Nanobody substitutions against a Bacteroidales lipoprotein

Target, a lipoprotein from Bacteroidales: MKKIFLAIAIAVMAMTTQSCLHGYEDYETTAVVEVVIPDSIELVQMQGTITLRNLSNGYKYSSSAFNLSSVQMDLMRGAYSLEAEGTLRFVNKKDKEKNKEVKYFRSSSDYVEITDHPTTIKAKLIFM

Starting nanobody, numbered sequentially along the chain: QVQLVESGGGLVQPGGSLRLSCAASGFTFRLSNFAWFRQAPGKEREGVSWLFADDGSATYVDSVKDRFTISRHNANNTVYLQMNMLKPEDTAIYYCAAYVPIRGGRPGSWDQYWGQGTQVTVSS

Computed backbone of the complex, before any changes:
Amino acid sequence: MKKIFLAIAIAVMAMTTQSCLHGYEDYETTAVVEVVIPDSIELVQMQGTITLRNLSNGYKYSSSAFNLSSVQMDLMRGAYSLEAEGTLRFVNKKDKEKNKEVKYFRSSSDYVEITDHPTTIKAKLIFM
Amino acid sequence: QVQLVESGGGLVQPGGSLRLSCAASGFTFRLSNFAWFRQAPGKEREGVSWLFADDGSATYVDSVKDRFTISRHNANNTVYLQMNMLKPEDTAIYYCAAYVPIRGGRPGSWDQYWGQGTQVTVSS
Repeated sequence: MKKIFLAIAIAVMAMTTQSCLHGYEDYETTAVVEVVIPDSIELVQMQGTITLRNLSNGYKYSSSAFNLSSVQMDLMRGAYSLEAEGTLRFVNKKDKEKNKEVKYFRSSSDYVEITDHPTTIKAKLIFM
Repeated sequence: QVQLVESGGGLVQPGGSLRLSCAASGFTFRLSNFAWFRQAPGKEREGVSWLFADDGSATYVDSVKDRFTISRHNANNTVYLQMNMLKPEDTAIYYCAAYVPIRGGRPGSWDQYWGQGTQVTVSS
């Protein structure tokens, strides 16, 4: 209960006060996970879920709220594993007809450090 | 709450057909995108087919093109996957996924939901 309440309160504060960086708790931060999109395509939409799992306590933070190719999550500083999967809907830049294409994607990293405020993580795509 | 319930799986001989159903509730069905995924034993889950609400388009992975058809029936909030000319390689747990627009979120933001899965086994 107390940990869940604290996590909710931290998330709300981070969402509303991004410009107010001093005053953050020493152990709280924001992760920005950016899925790296190939230059050959134009993104139409990204649908999926990004998950960061804290390697020390096993807590999991997940979000599907993509802003173009990136997701922002408020969480505790620490070491995490990253998992992402979803659907990439795109147009090939060479396609003069502008046909929309779809690929399923995954990304994973066994270890990422989230220490800066904010911390940006570049997630490499693996198309399936 | 959002619910996706798959049904229609089973055992079928090679060359046979099955129709999977995904009954959806707890969200605005007409505005949502849908997909079917599958996971074979010892393999990663992979996408099979997608259906987009904005233009009604359907997309398939190459291995199922011309054999599988994804469709939606708005009146009963159900997504279907018609699977014809089934092969042993199609044996997997099939999952329905829904992509539901986030009200009050960033434009182009979706929540993703999964069903429990239904087993399809193609064996002689």

All structures and all effects on binding described here were computed, not measured.

1. Trp50His+Tyr99Asn+Gly108Gln+Trp110Tyr was made on the starting nanobody. Binder Trp50 and Tyr99 both hydrogen-bonded to target Thr87, and Trp50 also covered target Val102 and Tyr104. Binder Trp110 lay against target Gln45 and Gln47, while Gly108 made only glancing contact. The four substitutions together: a worse predicted binder. No reliable complex emerged, possibly because two aromatic contacts around target Thr87 were replaced at once. The start remained the working design.

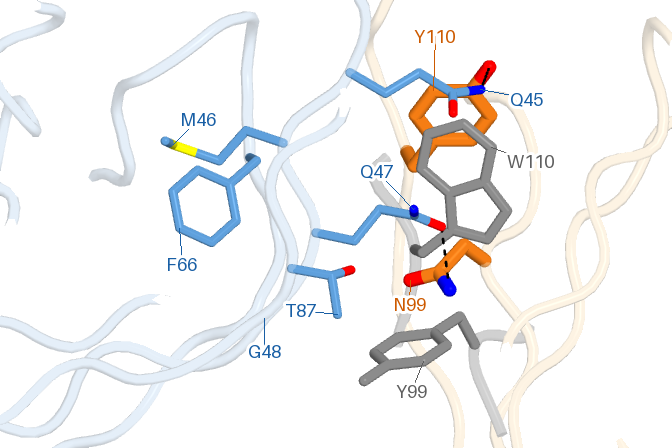
Trp110Tyr and Tyr99Asn near target Gln45, Gln47 and Thr87, with old side chains gray, new ones orange and target residues blue. Here and below, any dashes link polar atoms that lie close in one sampled model; the text goes by what most predictions agree on, which may be fewer bonds.

2. Trp110His changed only the CDR3 tryptophan resting on target Gln45 and Gln47. The mutant was classified as affinity-enhancing in the prediction and became the working design. Histidine traded that packing for a hydrogen bond to target Gln45, suggesting that a smaller, polar side chain suited the two glutamine amides better than a bulky indole.

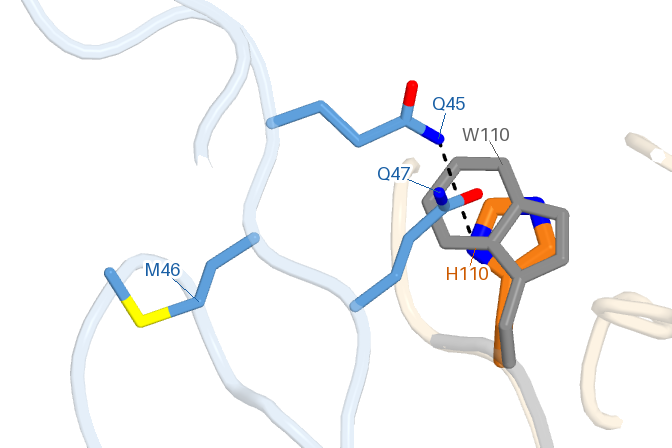
Trp110His beside target Gln45, Met46 and Gln47.

3. Asn33Tyr+Phe52Glu+Thr59Ile+His110Asn involved all three CDRs. Binder Asn33 and His110 hydrogen-bonded to target Gln47 and Gln45, respectively. Binder Phe52 leaned on target Arg89 and Val102, sharing the valine with Thr59. Once these substitutions were introduced, the modelled interaction weakened sharply, leaving no dependable binding mode. Placing a carboxylate against valine may have been costly, but no single change could be blamed.

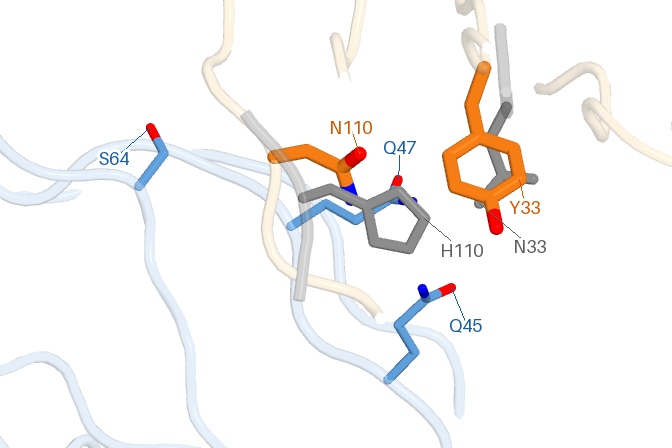
His110Asn and Asn33Tyr with target Gln45, Gln47 and Ser64.

4. Ser57Ala+Gln112Glu altered two hydrogen-bonding residues of the binder: Ser57 reached target Arg89, and Gln112 reached target Thr49 while lying against Gly48. For this binder, the pair greatly hindered predicted binding. The new contacts could not be assigned. Alanine lacks the hydroxyl, and glutamate exchanges an amide donor for a negative charge, so either could have contributed.

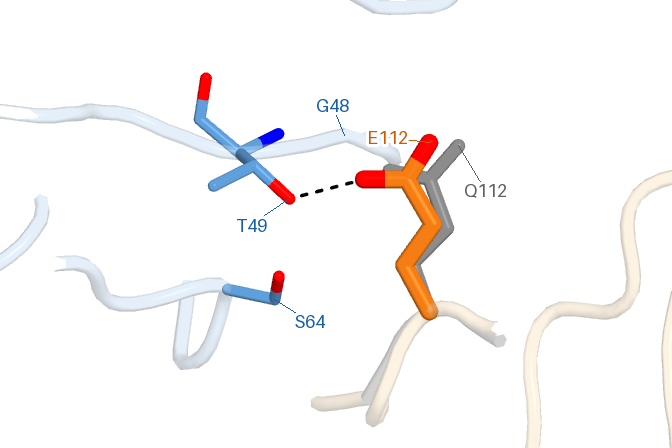
Gln112Glu near target Gly48, Thr49 and Ser64.

5. Asp54Gly removed a CDR2 carboxylate that formed a salt bridge with target Arg89. This substitution alone: a much worse predicted binder. The nanobody could no longer be placed with confidence. Loss of a well-positioned charge pair was the likely cause, although glycine may also have loosened the loop.

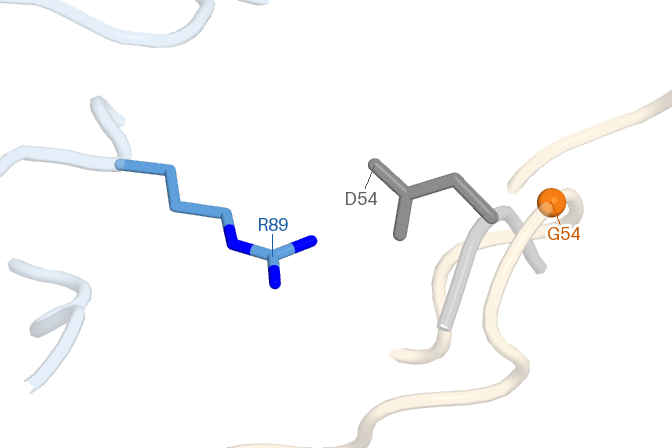
Asp54Gly beside target Arg89.

6. Asp54Ser+Ser57Trp replaced two CDR2 partners of target Arg89, one supplying a salt bridge and the other a hydrogen bond. The computed classification for this mutant was strongly affinity-reducing, and its geometry was uncertain. Serine is polar but uncharged, so the result fitted a need for aspartate at binder position 54, though the large tryptophan could have added crowding.

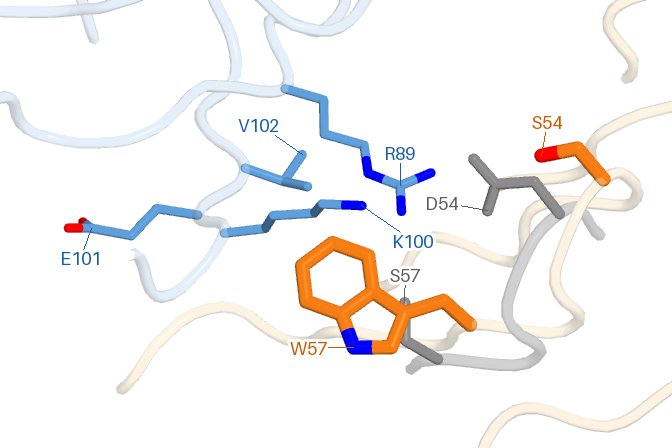
Ser57Trp and Asp54Ser with target Arg89, Lys100, Glu101 and Val102.

7. Asn33Asp+Gln112Phe changed the binder's hydrogen-bond partners for target Gln47 and Thr49, respectively. With both introduced, the predicted interaction persisted at about the same strength, and the pair was not kept. Binder Asp33 preserved its bond, Phe112 only grazed target Thr49 and Ser64, and binder Tyr99 regained a bond to target Thr87 that the working design lacked. Both substitutions may have been harmless, or their effects may have cancelled.

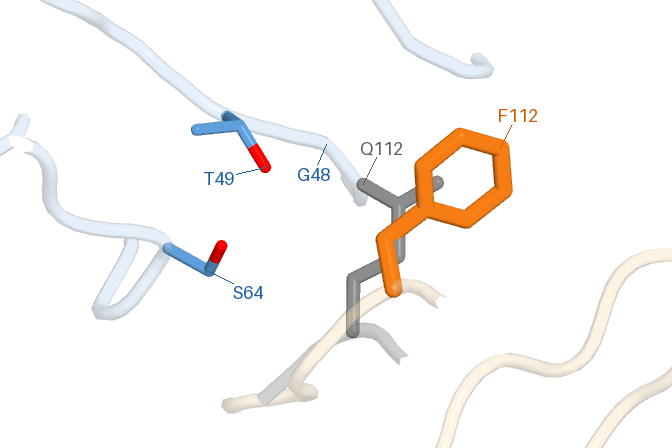
Gln112Phe next to target Gly48, Thr49 and Ser64.

8. Asp55Glu added one methylene to a CDR2 residue that formed salt bridges with target Arg89 and Lys100. In this binder, the substitution severely hindered modelled binding. There was no trustworthy structure to explain why. Since the charge was unchanged, the loop may have accommodated the longer, more flexible side chain poorly.

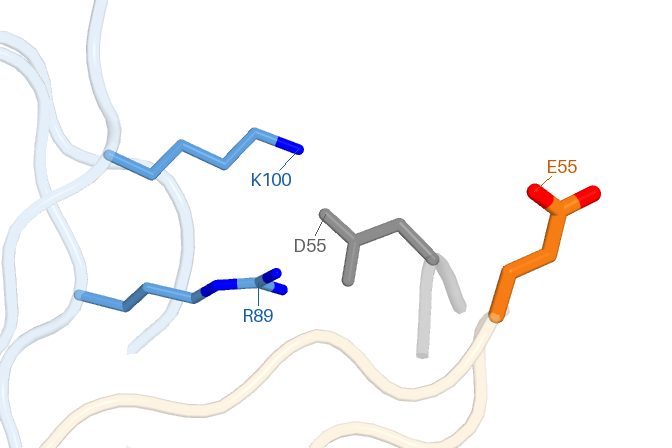
Asp55Glu overlaid on the earlier design's pose, with target Arg89 and Lys100.

9. Asp55Glu+Thr59Tyr+Tyr99Phe+Ser109Val combined that extension near target Arg89 and Lys100 with three other changes. Binder Thr59 touched target Val102, binder Tyr99 rested on target Gln47, and binder Ser109 skimmed target Ala65 and Phe66. The combination: a far worse binder by prediction, with no settled orientation. Asp55Glu had produced a large drop alone, so little could be learned about the others.

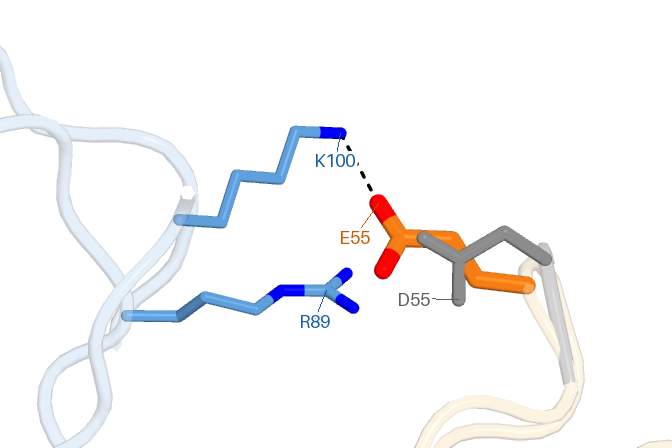
Asp55Glu near target Arg89 and Lys100.

10. Thr59Leu+Tyr99His+Arg106Tyr+Ser109Arg replaced binder residues touching target Val102, Gln47, Asn67 and, lightly, Ala65 and Phe66, in that order. The mutant fell in the strongly affinity-reducing class computationally. Its contacts were unresolved. A long arginine in place of serine, or a smaller ring at binder position 99, might have disturbed the seating of CDR3.

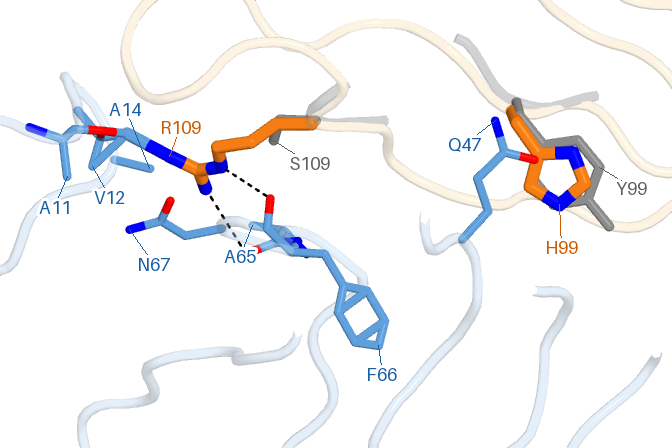
Ser109Arg and Tyr99His with target residues including Gln47, Ala65, Phe66 and Asn67.

11. Ser57Pro+Ile102Pro+His110Trp+Gln112Phe replaced the binder side chains hydrogen-bonded to target Arg89, Gln45 and Thr49, along with Ile102, which brushed target Ala65. Once the set was introduced, the computed interaction weakened greatly. No convincing arrangement was found. Lost polar contacts and proline restrictions on two loops were both plausible causes.

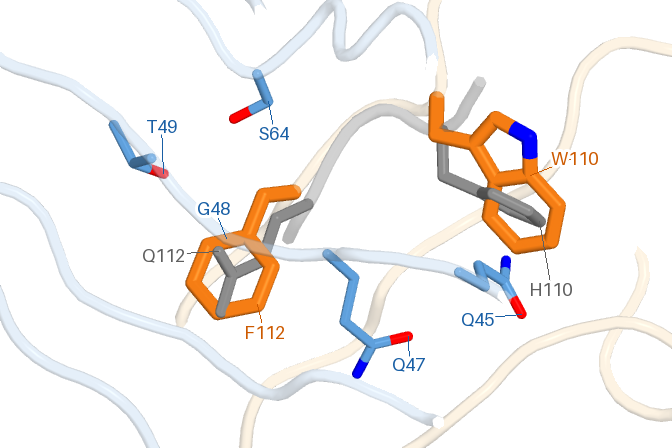
His110Trp and Gln112Phe near target Gln45, Gln47, Gly48 and Thr49.

12. Arg106Tyr+His110Asn changed two CDR3 residues, the arginine lying against target Asn67 and the histidine bonded to target Gln45. For this binder, the pair helped predicted binding greatly and was carried into the working design. Binder Tyr106 contacted target Phe66 as well as Asn67. Binder Asn110 hydrogen-bonded to target Gln47, while the backbone of binder Gly108 took up target Gln45. The compact amide may have let the loop engage both glutamines as the ring added packing, but their contributions were not separated.

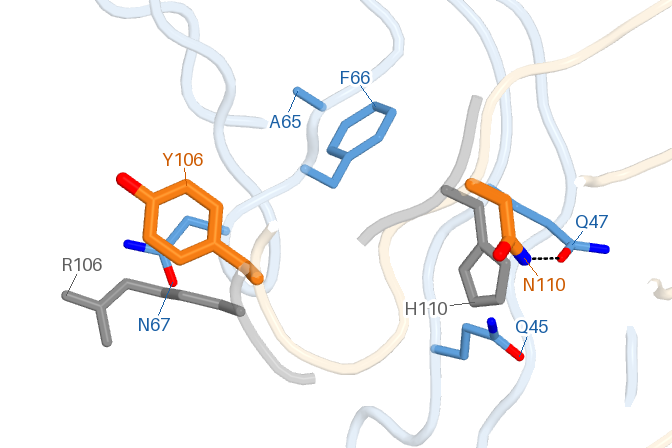
His110Asn and Arg106Tyr with target Gln45, Gln47, Phe66 and Asn67.

13. Asn33Asp+Gly56Pro+Ala58Pro+Asp111Asn mostly involved peripheral binder residues. Gly56 and Ala58 had no persistent contact, Asp111 grazed target Ser64, and Asn33 hydrogen-bonded to target Gln47. These four together: a much better predicted binder, and the new working design. Their own contacts stayed the same. Elsewhere, binder Trp50 gained packing with target Lys103, and target Thr87 gained packing from binder Phe52 and a hydrogen bond from binder Tyr99. The binder lost the Asp55 salt bridge to target Arg89, the Arg45 backbone hydrogen bond with target Arg106, and Ser109 packing against target Ala65. The prolines may have stiffened CDR2 in a useful shape, though the contacts did not clearly explain the gain.

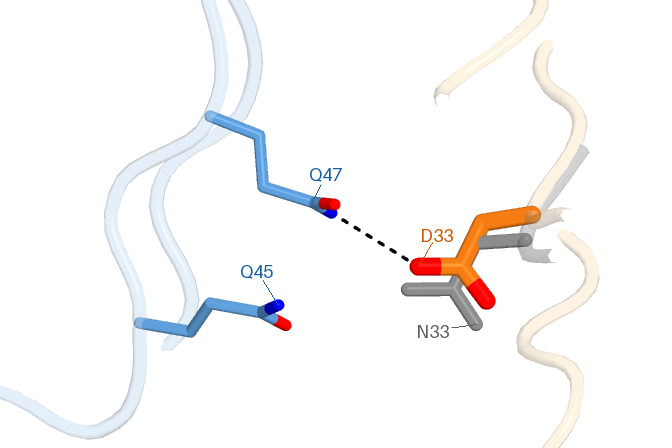
Asn33Asp beside target Gln45 and Gln47.

14. Asp33Asn+Ser57Ala+Pro58Ala+Tyr106Arg restored three starting residues and removed a hydroxyl. Binder Asp33 bonded to target Gln47 and binder Tyr106 lay on target Asn67, while Ser57 and Pro58 in CDR2 had no lasting partner. The mutant's predicted classification was affinity-reducing. Binder Asn33 kept its bond, and binder Arg106 even added one to target Asn67, so the contacts did not account for the decline. Lost loop rigidity was one possibility.

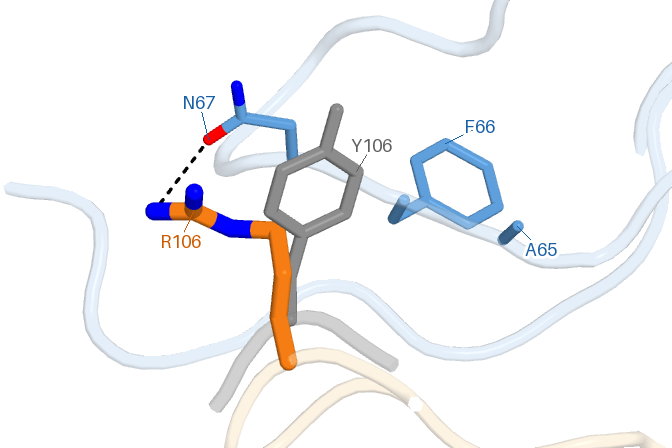
Tyr106Arg near target Ala65, Phe66 and Asn67.

15. Tyr106Arg+Asn110Trp put the starting residues back where the binder's tyrosine touched target Asn67 and its asparagine bonded to target Gln47. With these introduced, the modelled interaction weakened. The arginine hydrogen-bonded to target Asn67, and binder Asp55 recovered its salt bridge to target Arg89. The tryptophan covered both target glutamines without bonding to either, and binder Gly108 lost its backbone bond to target Gln45. As in trial 2, polar pairing seemed to suit this patch better than bulk, although the arginine may have shared responsibility.

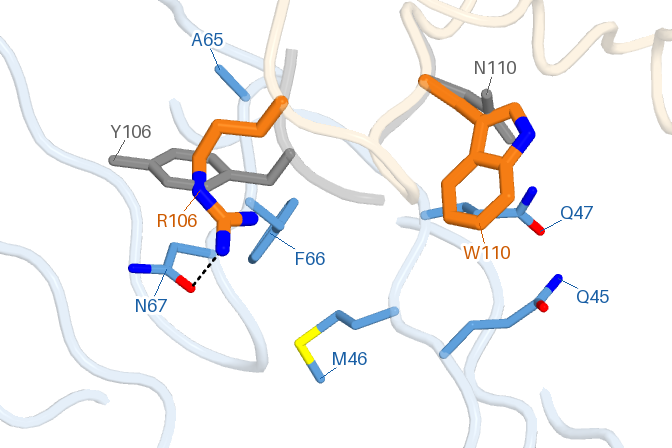
Asn110Trp and Tyr106Arg with target Gln45, Gln47, Phe66 and Asn67.

16. Asp54Glu+Tyr99Trp enlarged the binder's salt-bridge partner for target Arg89 and the tyrosine that lay across target Gln47 and Thr87, hydrogen-bonding to the latter. For this binder, the pair was predicted to hinder binding severely. Glutamate kept the salt bridge, but tryptophan retained only the Gln47 contact. Binder Trp50 and Phe52 lost some packing, and binder Ser109 lost its bond to the backbone of target Phe66, despite new contacts from binder Glu44, Arg45 and Gln112. The larger side chains probably shifted the fit across the interface.

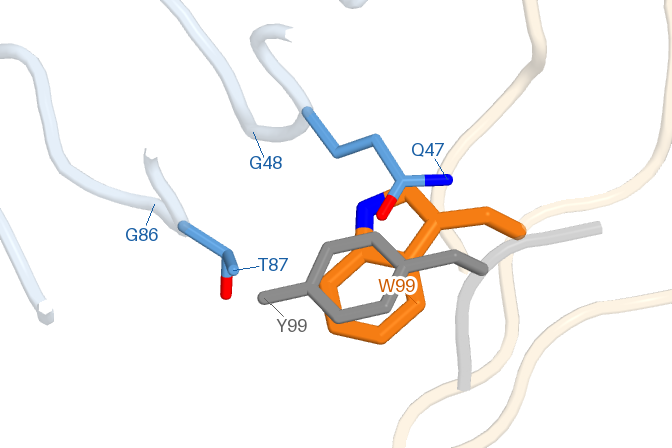
Tyr99Trp among target Gln47, Gly48, Gly86 and Thr87.

17. Gly108Leu added a side chain where the CDR3 backbone hydrogen-bonded to target Gln45. This single substitution: a much worse binder in the prediction. Leucine kept the bond and packed against that glutamine, but binder Trp50, Tyr99 and Asn110 lost packing with target Lys103, Thr87 and Gln47, respectively. Glycine probably allowed a close approach or backbone shape worth more than the added contact.

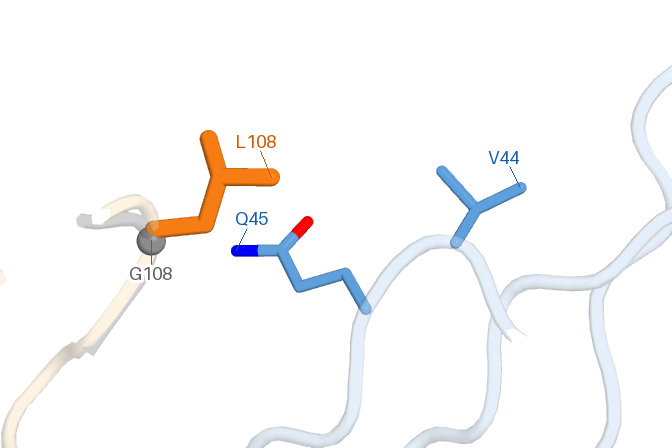
Gly108Leu beside target Val44 and Gln45.

18. Pro56Asp+Ile102Ser+Ser109Asn+Gln112Pro changed a CDR2 proline with no regular contact and three CDR3 residues. Ile102 rested on target Ala65, Ser109 bonded to the backbone of target Phe66, and Gln112 bonded to target Thr49 and the Glu85 backbone. The mutant was computed to be strongly affinity-reducing and was dropped. No credible complex was obtained, perhaps because several CDR3 anchors were altered together.

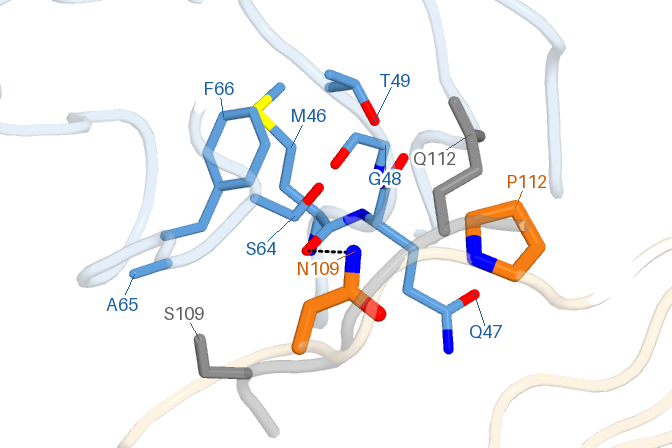
Gln112Pro and Ser109Asn near target Gly48, Thr49, Ala65 and Phe66.

The best design overall came from trial 13 and carried Asn33Asp+Gly56Pro+Ala58Pro+Arg106Tyr+Trp110Asn+Asp111Asn relative to the start. It was predicted to bind far better, with a confidently modelled interface.

Final sequence: QVQLVESGGGLVQPGGSLRLSCAASGFTFRLSDFAWFRQAPGKEREGVSWLFADDPSPTYVDSVKDRFTISRHNANNTVYLQMNMLKPEDTAIYYCAAYVPIRGGYPGSNNQYWGQGTQVTVSS

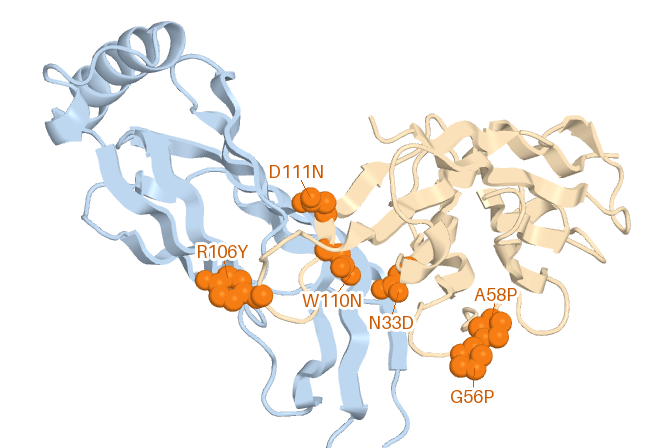
The whole final complex, with the target pale blue, the binder pale orange and side chains that differ from the start as orange spheres.

Against this target, the predictions favored compact polar residues facing its Gln45 and Gln47: binder Asp33, asparagine or histidine over tryptophan at position 110, and glycine at 108. Around target Thr87 and Val102 they favored retaining the binder's aromatic Trp50, Phe52 and Tyr99, with Asp54 paired to target Arg89. The target loop from Ala65 to Asn67 was met by binder Ile102, Ser109 and Tyr106, and target Thr49 by the amide of binder Gln112. Tyr106, Asp33 and the CDR2 prolines were favored only in combinations.

The framework also contributed, though it was never varied. Binder Phe37 lay on target Tyr104, binder Glu44 paired with target Arg106, and binder Arg45 and Trp114 met target Glu85.

The predictions disfavored removing the binder's charge at position 54, lengthening Asp55, and adding bulk at 108 or 110. Every combination that replaced binder Tyr99 also fared worse. Preserving a charge or adding a local contact did not make up for a poorer modelled fit elsewhere.